The starting design was an 81-residue helical minibinder that rested its first two helices against a DUF4440 domain-containing protein from Rhodobacterales.

Target sequence: MSAPTPEDFHRRFAALWAARDAEALSELLAQDATMLTLTGLWCEGRKEILAALKAELSGAFARSRLVTGKTDLRPLGPGATLVHQRFVLSGLVDAEGRDAGRIGAVLTAVLLARKAGSDAVTLHFTVVEG

Starting binder: MTPENRRHIEYLDILREAARREGRRMARVLEQQIIGVVAEMDPRDPEFEAAVRRQIRELRRQGLFSDALLRRLEALARRGS

Computed backbone of the complex, before any changes:
């Protein structure tokens, strides 16, 4: 699957999240990328990013989906784009499997151009009120 | 404490901080992860029970987590005795 354009990045991220495809999600980031996860775990490099995604997508967020909200793209210069993507996490469950409600989040990423799309050199996934 | 159990405790500290920062709804979501992390710890580690009971005290102090979670973690802590 080819790397997404900056305009498509959030859709690809949400689809792979829904599929629990931690490997493919990690490939959306550069080999030496950094990531801050929804739980505040700081990751350096694709290996740590993959391990964190596997743990969280099989644990706290195992049944969650990312409902797309507002997309903001800001060019930073040739071949560099800042993404701010609002999501609502749905499908959250508590320890007993009961509906735990919804949580708002913002995905912040800096995307660099590649031959056929882009990848993220950094990605912060942060919970927000509302 | 074994290096693996130490990493699990450090992750529990991160999860507690996330709950403190984000409030009760996030805390409820994290309960499943907290249970899983403790369940994966090695109870043969001589510091296991004390470390888990320390986490239970911190979780209780925060006031964001269910009594069911705390009871579940107390049961897991007893695996070390």
């Amino acid at each position: 699957m080819s790397a997404p354009t900056p305009e498509d990045f959030h859709r690809r991220f949400a689809a792979l999240w829904a599929a629990r495809d931690a490997e493919a999600l990690s490939e959306l980031l550069a080999q030496d990328a950094t990531m801050l996860t929804l739980t505040g775990l700081w990751c350096e490099g694709r290996k740590e990013i993959l391990a964190a995604l596997k743990a969280e997508l099989s644990g706290a967020f195992a049944r969650s989906r990312l409902v797309t909200g507002k997309t903001d793209l800001r060019p930073l210069g040739p071949g560099a784009t800042l993404v701010h993507q609002r999501f609502v996490l749905s499908g959250l469950v508590d320890a007993e499997g009961r509906d735990a409600g919804r949580i708002g989040a913002v995905l912040t990423a800096v995307l660099l151009a590649r031959k056929a799309g882009s990848d993220a050199v950094t990605l912060h996934f942060t919970v927000v009120e509302g | 404490m074994t290096p693996e159990n130490r990493r699990h405790i450090e992750y529990l500290d991160i999860l507690r901080e996330a709950a403190r920062r984000e409030g009760r709804r996030m805390a409820r979501v994290l309960e499943q992860q907290i249970i899983g992390v403790v369940a994966e710890m090695d109870p043969r580690d001589p510091e296991f029970e004390a470390a888990v009971r320390r986490q239970i005290r911190e979780l209780r102090r925060q006031g964001l987590f269910s009594d069911a979670l705390l009871r579940r973690l107390e049961a897991l802590a007893r695996r070390g005795s």

All structures and outcomes here were computed, with variants judged by an interface score, and nothing was measured in the lab.

On the binder's first helix, Tyr11 hydrogen-bonded to the target's Glu56, Leu15 and Ala18 leaned on target Thr39, and Glu22 met target Val127. On the second, Arg25, Met26, Arg28 and Gln32 followed the target from Ala95 to Ile103. Binder Val29 nestled among the target's Ala60, Phe61 and Leu92, while binder Gln33 hydrogen-bonded to the Ala60 backbone. Each variant was built from the best design so far, the incumbent, and compared with it.

The first variant changed binder Gln32 to Gly and Gln33 to Glu, and was far inferior by the score. The glutamines had touched target Ala95 and Ala60, respectively, and the variant could not be placed reliably. Glycine may have loosened the helix, and glutamate lacks glutamine's hydrogen-bond donor, but their effects could not be separated.

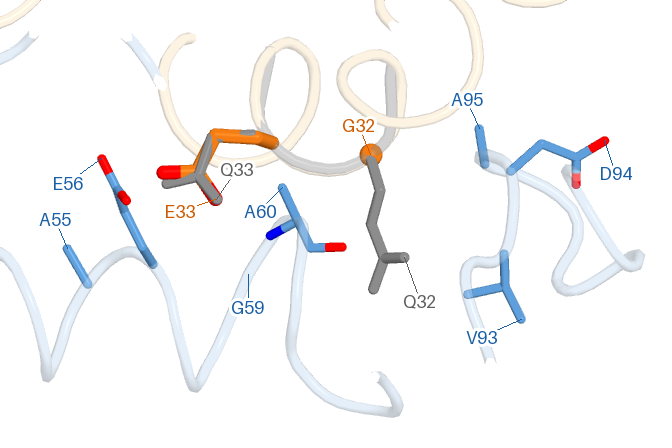
Gln32 to Gly and Gln33 to Glu overlaid on the earlier pose, with old side chains gray, new ones orange, and target residues including Ala60 and Ala95 blue. Only one of the repeated predictions is pictured each time, with dashes for its possible hydrogen bonds; the description keeps to bonds found in a majority of the models.

Mutating binder Glu31 to Arg also gave a far inferior score. Glu31 had only grazed target Ala95, yet reversing its charge left no trustworthy model of the complex. So light a contact did not explain the drop.

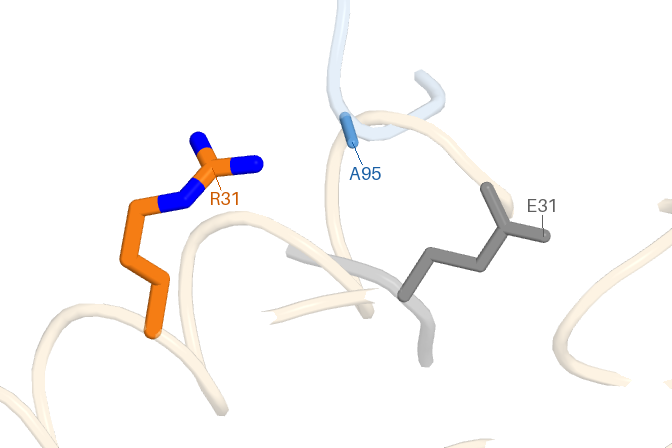
Glu31 to Arg overlaid on the earlier pose, beside target Ala95.

Binder Gln32 to Glu, combined with Ala68 to Ile on the fourth helix, was inferior by the score. Gln32 had rested on target Ala95 and Ala68 had brushed target Glu96, but the variant's placement was uncertain. A new negative charge near the target's Asp94 and Glu96 may have been unwelcome, as may the bulkier isoleucine.

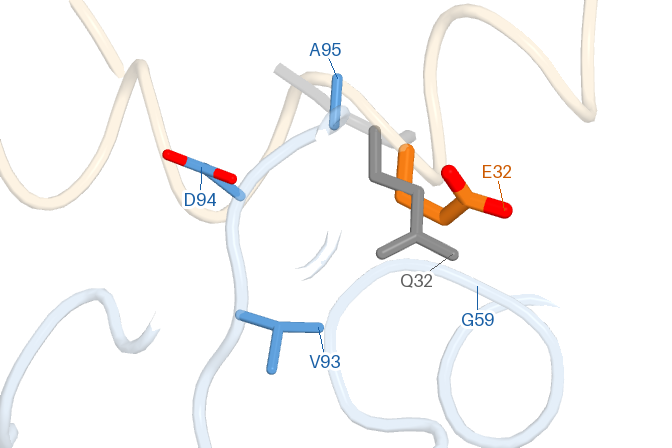
Gln32 to Glu with target Gly59, Val93, Asp94 and Ala95.

On the binder's first helix, Tyr11 to Asn with Leu15 to Phe scored as far inferior. No dependable pose emerged. Asparagine was perhaps too short to reach target Glu56, or phenylalanine too large for leucine's place against target Thr39.

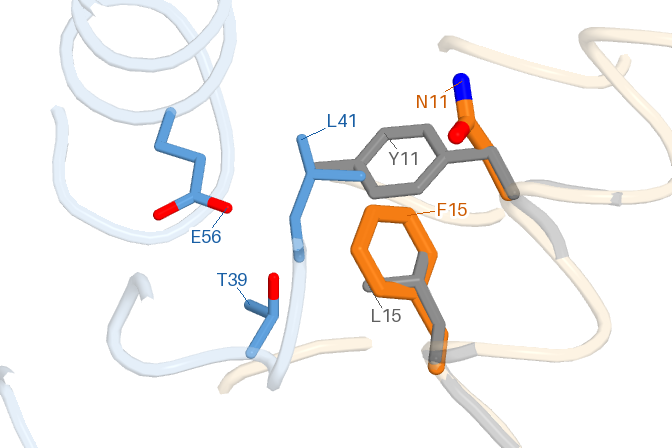
Tyr11 to Asn and Leu15 to Phe overlaid on the earlier pose, near target Thr39, Leu41 and Glu56.

Pairing binder Val29 to Met with Gln33 to Ile proved far inferior by the score. The docking became uncertain here too. Methionine may have crowded the nonpolar patch around target Phe61, and an isoleucine side chain could not replace the hydrogen bond to target Ala60.

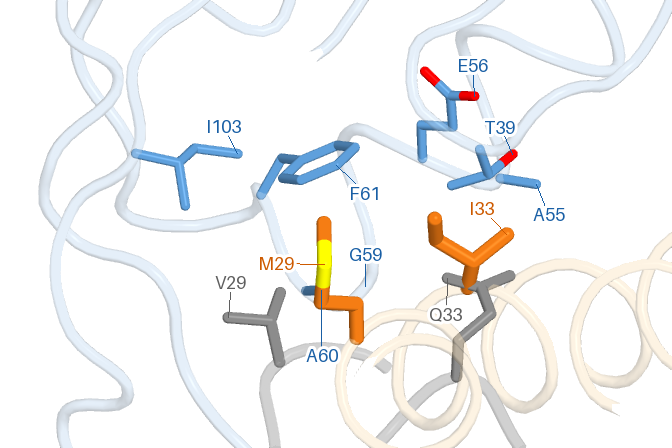
Val29 to Met and Gln33 to Ile with target residues including Ala55, Ala60 and Phe61.

Binder Arg25 to Gln was superior by the score and became the incumbent. Arginine had lain against the target's Arg102 and Ile103, hydrogen-bonding to the Arg102 backbone. Glutamine kept that bond and the Ile103 contact, and added a bond to the backbone of target Ala100. Its amide can both donate and accept hydrogen bonds, which plausibly suited this loop.

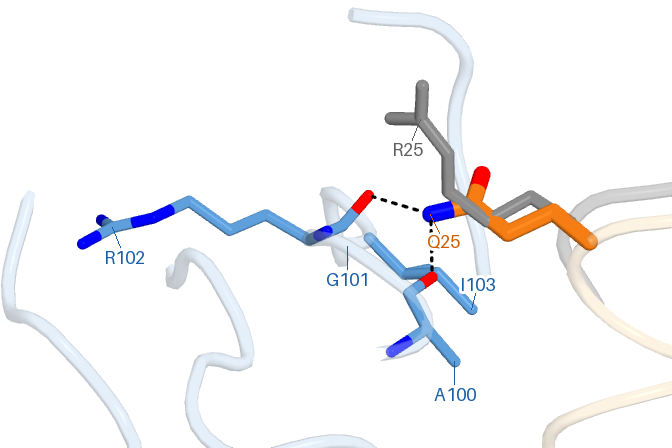
Arg25 to Gln beside target Ala100, Gly101, Arg102 and Ile103.

Changing binder Gln25 back to Arg, along with Gln32 to Leu, gave an inferior score. Arginine touched target Gly101 and kept the Arg102 backbone bond, but lost Ala100 and Ile103. Leucine sat against target Asp94 and Ala95. The reversal alone might have accounted for the decline, so leucine's effect remained unclear.

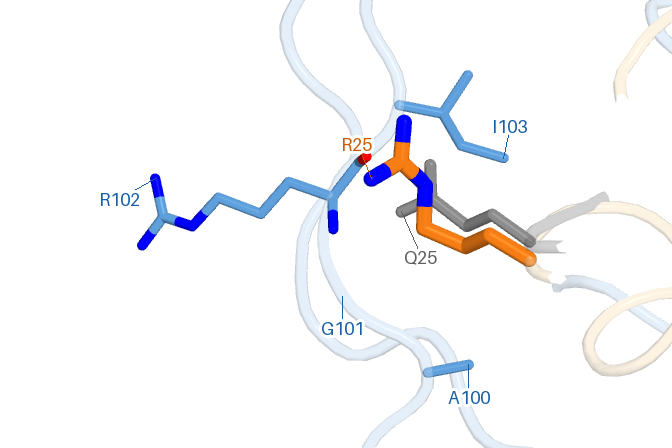
Gln25 to Arg with the target stretch from Ala100 to Ile103.

With Gln25 retained, binder Val29 to Tyr was far inferior by the score. Valine had fitted against target Ala60, Phe61 and Leu92, whereas the tyrosine variant had no clear placement. Like the earlier variant containing Met29, it suggested limited room on this patch.

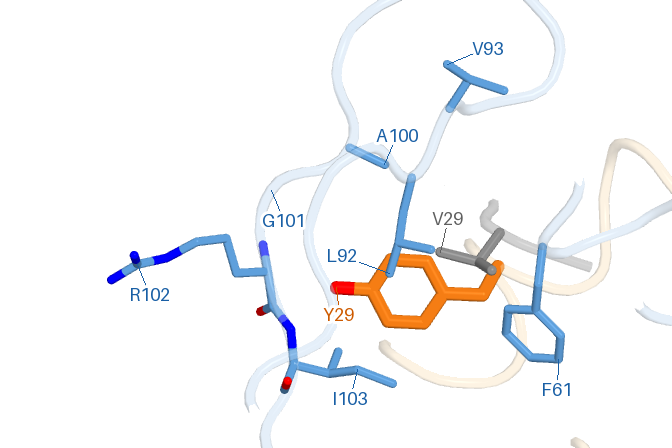
Val29 to Tyr among target residues including Phe61, Leu92 and Ile103.

The score was also far inferior for binder Ala18 to Val with Glu22 to Asn. The original residues had met target Thr39 and Val127, and their replacements could not be located with confidence. Both valine and asparagine favor helices less than the residues they replaced, so either could have unsettled the first helix.

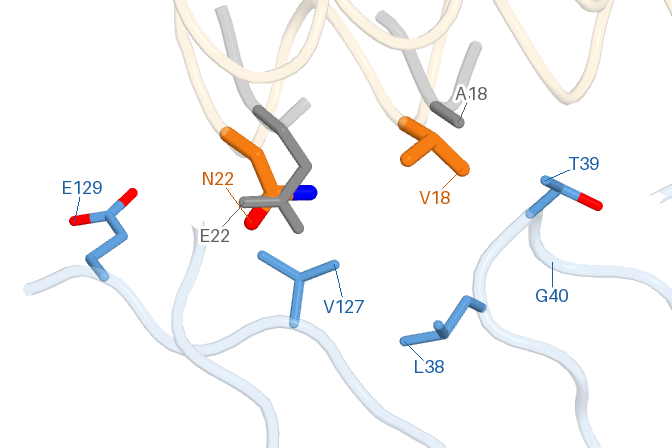
Ala18 to Val and Glu22 to Asn near target residues including Thr39, Val127 and Glu129.

Binder Gln33 to Thr, made alone, was far inferior by the score. In the incumbent, Gln33 hydrogen-bonded to the backbones of target Ala55 and Ala60 and pressed against Glu56 and Ala60. Threonine yielded no reliable complex, probably because it was too short to bridge those backbone groups despite being polar.

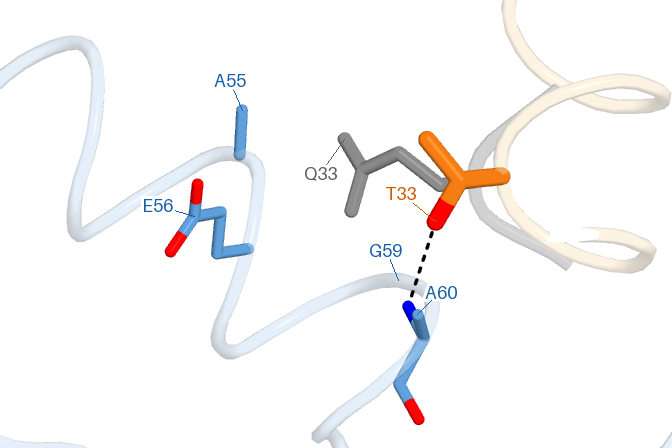
Gln33 to Thr with target Ala55, Glu56, Gly59 and Ala60.

The mutation of binder Ile14 to Gln came out inferior by the score. Isoleucine had made nonpolar contact with target Leu41, while glutamine only skimmed Leu41 and Thr39. The bond from binder Tyr11 to target Glu56 disappeared too, so the cost may have extended beyond the mutated site.

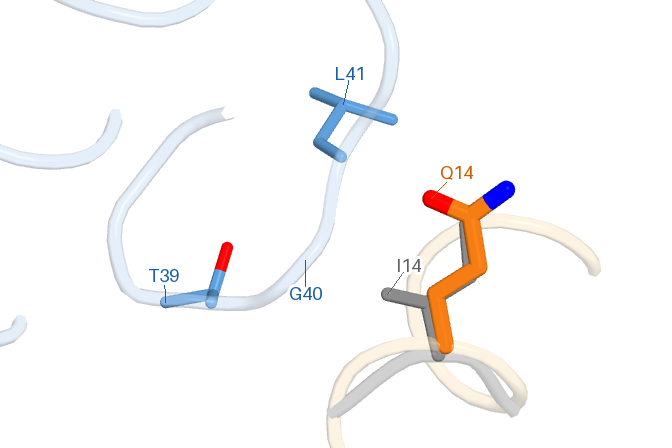
Ile14 to Gln beside target Thr39, Gly40 and Leu41.

Together, binder Leu15 to Thr and Leu30 to Ile were far inferior by the score. Leu15 had rested on target Thr39, with Leu30 just reaching Thr39 and Ala60, and the variant's position was unresolved. Both replacements branch close to the backbone, which may have been awkward in these helices.

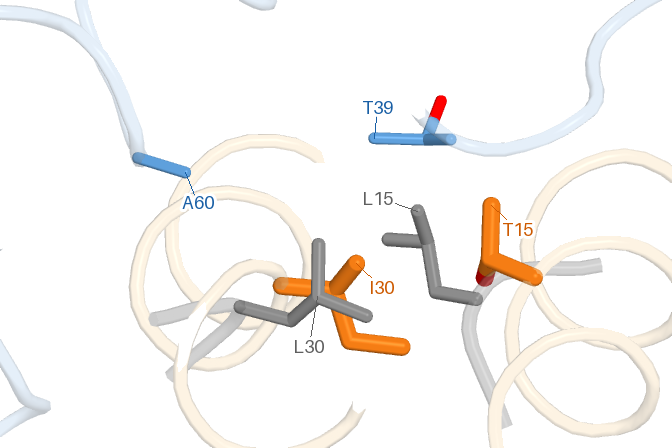
Leu15 to Thr and Leu30 to Ile with target Thr39 and Ala60.

Binder Leu15 to Met likewise earned a far inferior score. Although methionine is also nonpolar, the model no longer settled on a pose. This suggested that leucine's particular shape mattered against target Thr39, consistent with the paired variants carrying phenylalanine or threonine here.

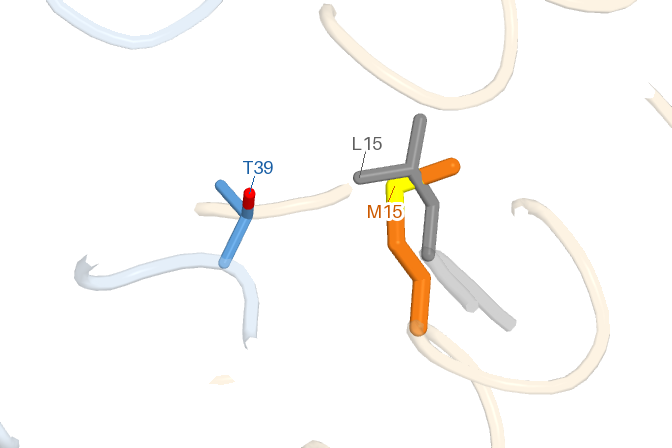
Leu15 to Met next to target Thr39.

By the score, binder Ile14 to Leu was inferior. Leucine kept contact with target Leu41 and added Thr39, and binder Gln32 gained contact and a backbone hydrogen bond with target Asp94. However, binder Glu31 came close to the like-charged Asp94, and Tyr11 again lost its bond to target Glu56. Those costs apparently outweighed the gains.

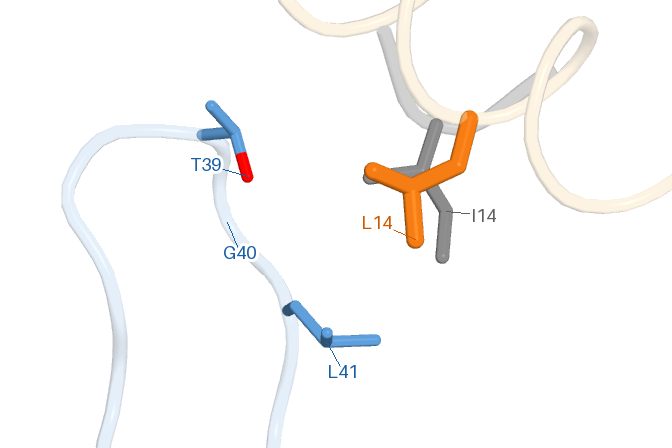
Ile14 to Leu with target Thr39, Gly40 and Leu41.

Binder Glu22 to His scored as superior and joined Gln25 in the incumbent. Histidine stayed against target Val127 and formed a hydrogen bond to target Glu129, while binder Met26 also came into contact with Val127. Replacing an acid with a potential donor near another acid probably helped.

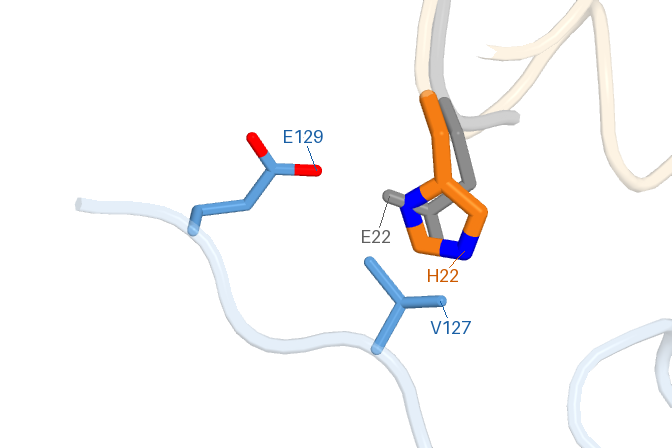
Glu22 to His beside target Val127 and Glu129.

Binder His8 to Pro with Gln25 to Arg was far superior by the score, and both mutations were carried forward. Neither histidine nor proline at position 8 touched the target consistently. Arg25 gave up the hydrogen bond to target Ala100, kept the one to Arg102, and lay along Ala100, Gly101 and Ile103. At the binder's N-terminus, Met1 gained contact with target Ser58 and Gly59, and Pro3 with target Ala51. Meanwhile, binder Ile14 lost touch with target Gly40, Met26 left target Val127, and Arg28 lost a salt bridge to target Asp94.

Proline restricts the backbone and, near the start of the first helix, may have steered the N-terminus toward the target. That would fit arginine having trailed glutamine earlier, but Pro8 was never tested alone, so the gain belonged to the pair.

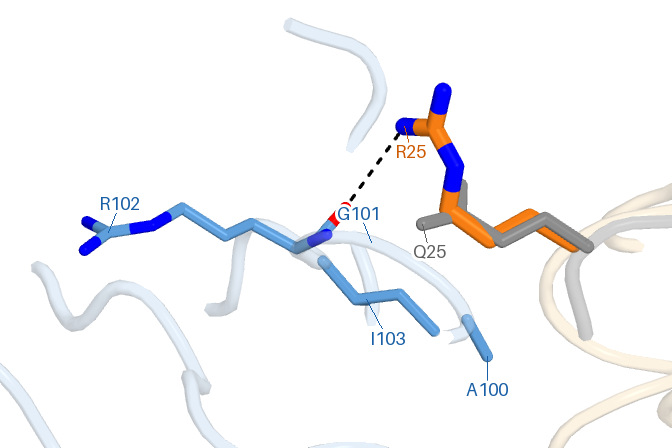
Gln25 to Arg alongside target Ala100, Gly101, Arg102 and Ile103.

Arg6 to Lys, in the binder's N-terminal loop, was inferior by the score. Lysine preserved the contact with target Leu41 but not arginine's hydrogen bond to the backbone of target Trp42. Binder Tyr11 also lost its bond and contact with target Glu56. Positive charge alone seemed insufficient without arginine's longer reach and broader set of donors.

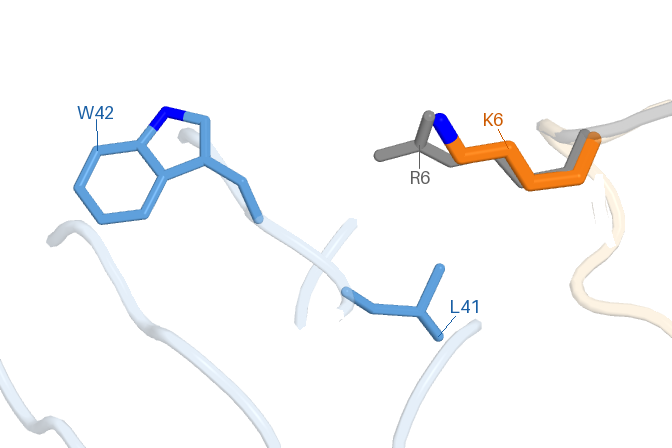
Arg6 to Lys near target Leu41 and Trp42.

The best design overall came from the variant pairing His8 to Pro with Gln25 to Arg. Since position 25 had returned to arginine, it differed from the start only by His8 to Pro and Glu22 to His. It was far superior to the start by the score, and its interface was predicted with confidence.

Final binder: MTPENRRPIEYLDILREAARRHGRRMARVLEQQIIGVVAEMDPRDPEFEAAVRRQIRELRRQGLFSDALLRRLEALARRGS

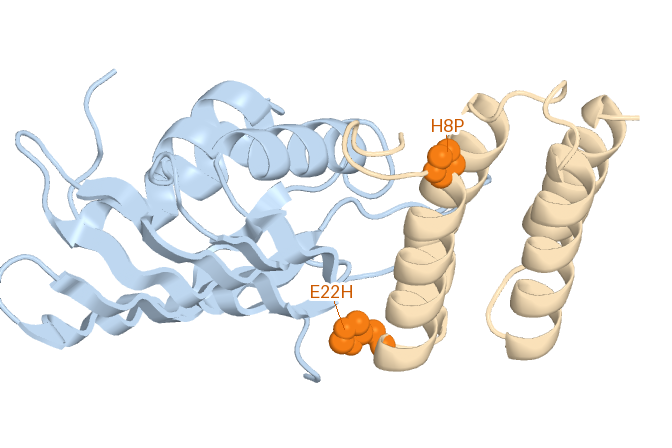
The whole final complex, with the target pale blue, the binder pale orange, and the changed side chains Pro8 and His22 as orange spheres.

For this target, the predictions favored closely fitted nonpolar side chains: binder Leu15 and Ala18 against target Thr39, Ile14 by target Leu41, Met26 on target Ile103, and a compact Val29 against target Ala60, Phe61 and Leu92. Around these, they favored polar side chains long enough to reach the target's backbone, with Arg6 bonding to Trp42, Arg25 to Arg102, Gln32 to Asp94 and Ala95, and Gln33 to Ala55 and Ala60. Glutamine was preferred at binder position 25 in the starting context, while arginine did well together with Pro8. Histidine was preferred to glutamate at position 22, beside target Val127, although its bond to Glu129 was not evident in the final model.

The predictions also favored keeping binder Tyr11 bonded to target Glu56, a link lost in several inferior variants. They argued against enlarging Val29, shortening Gln33 or reversing the charge of Glu31, and against even conservative replacements of Arg6, Ile14 and Leu15.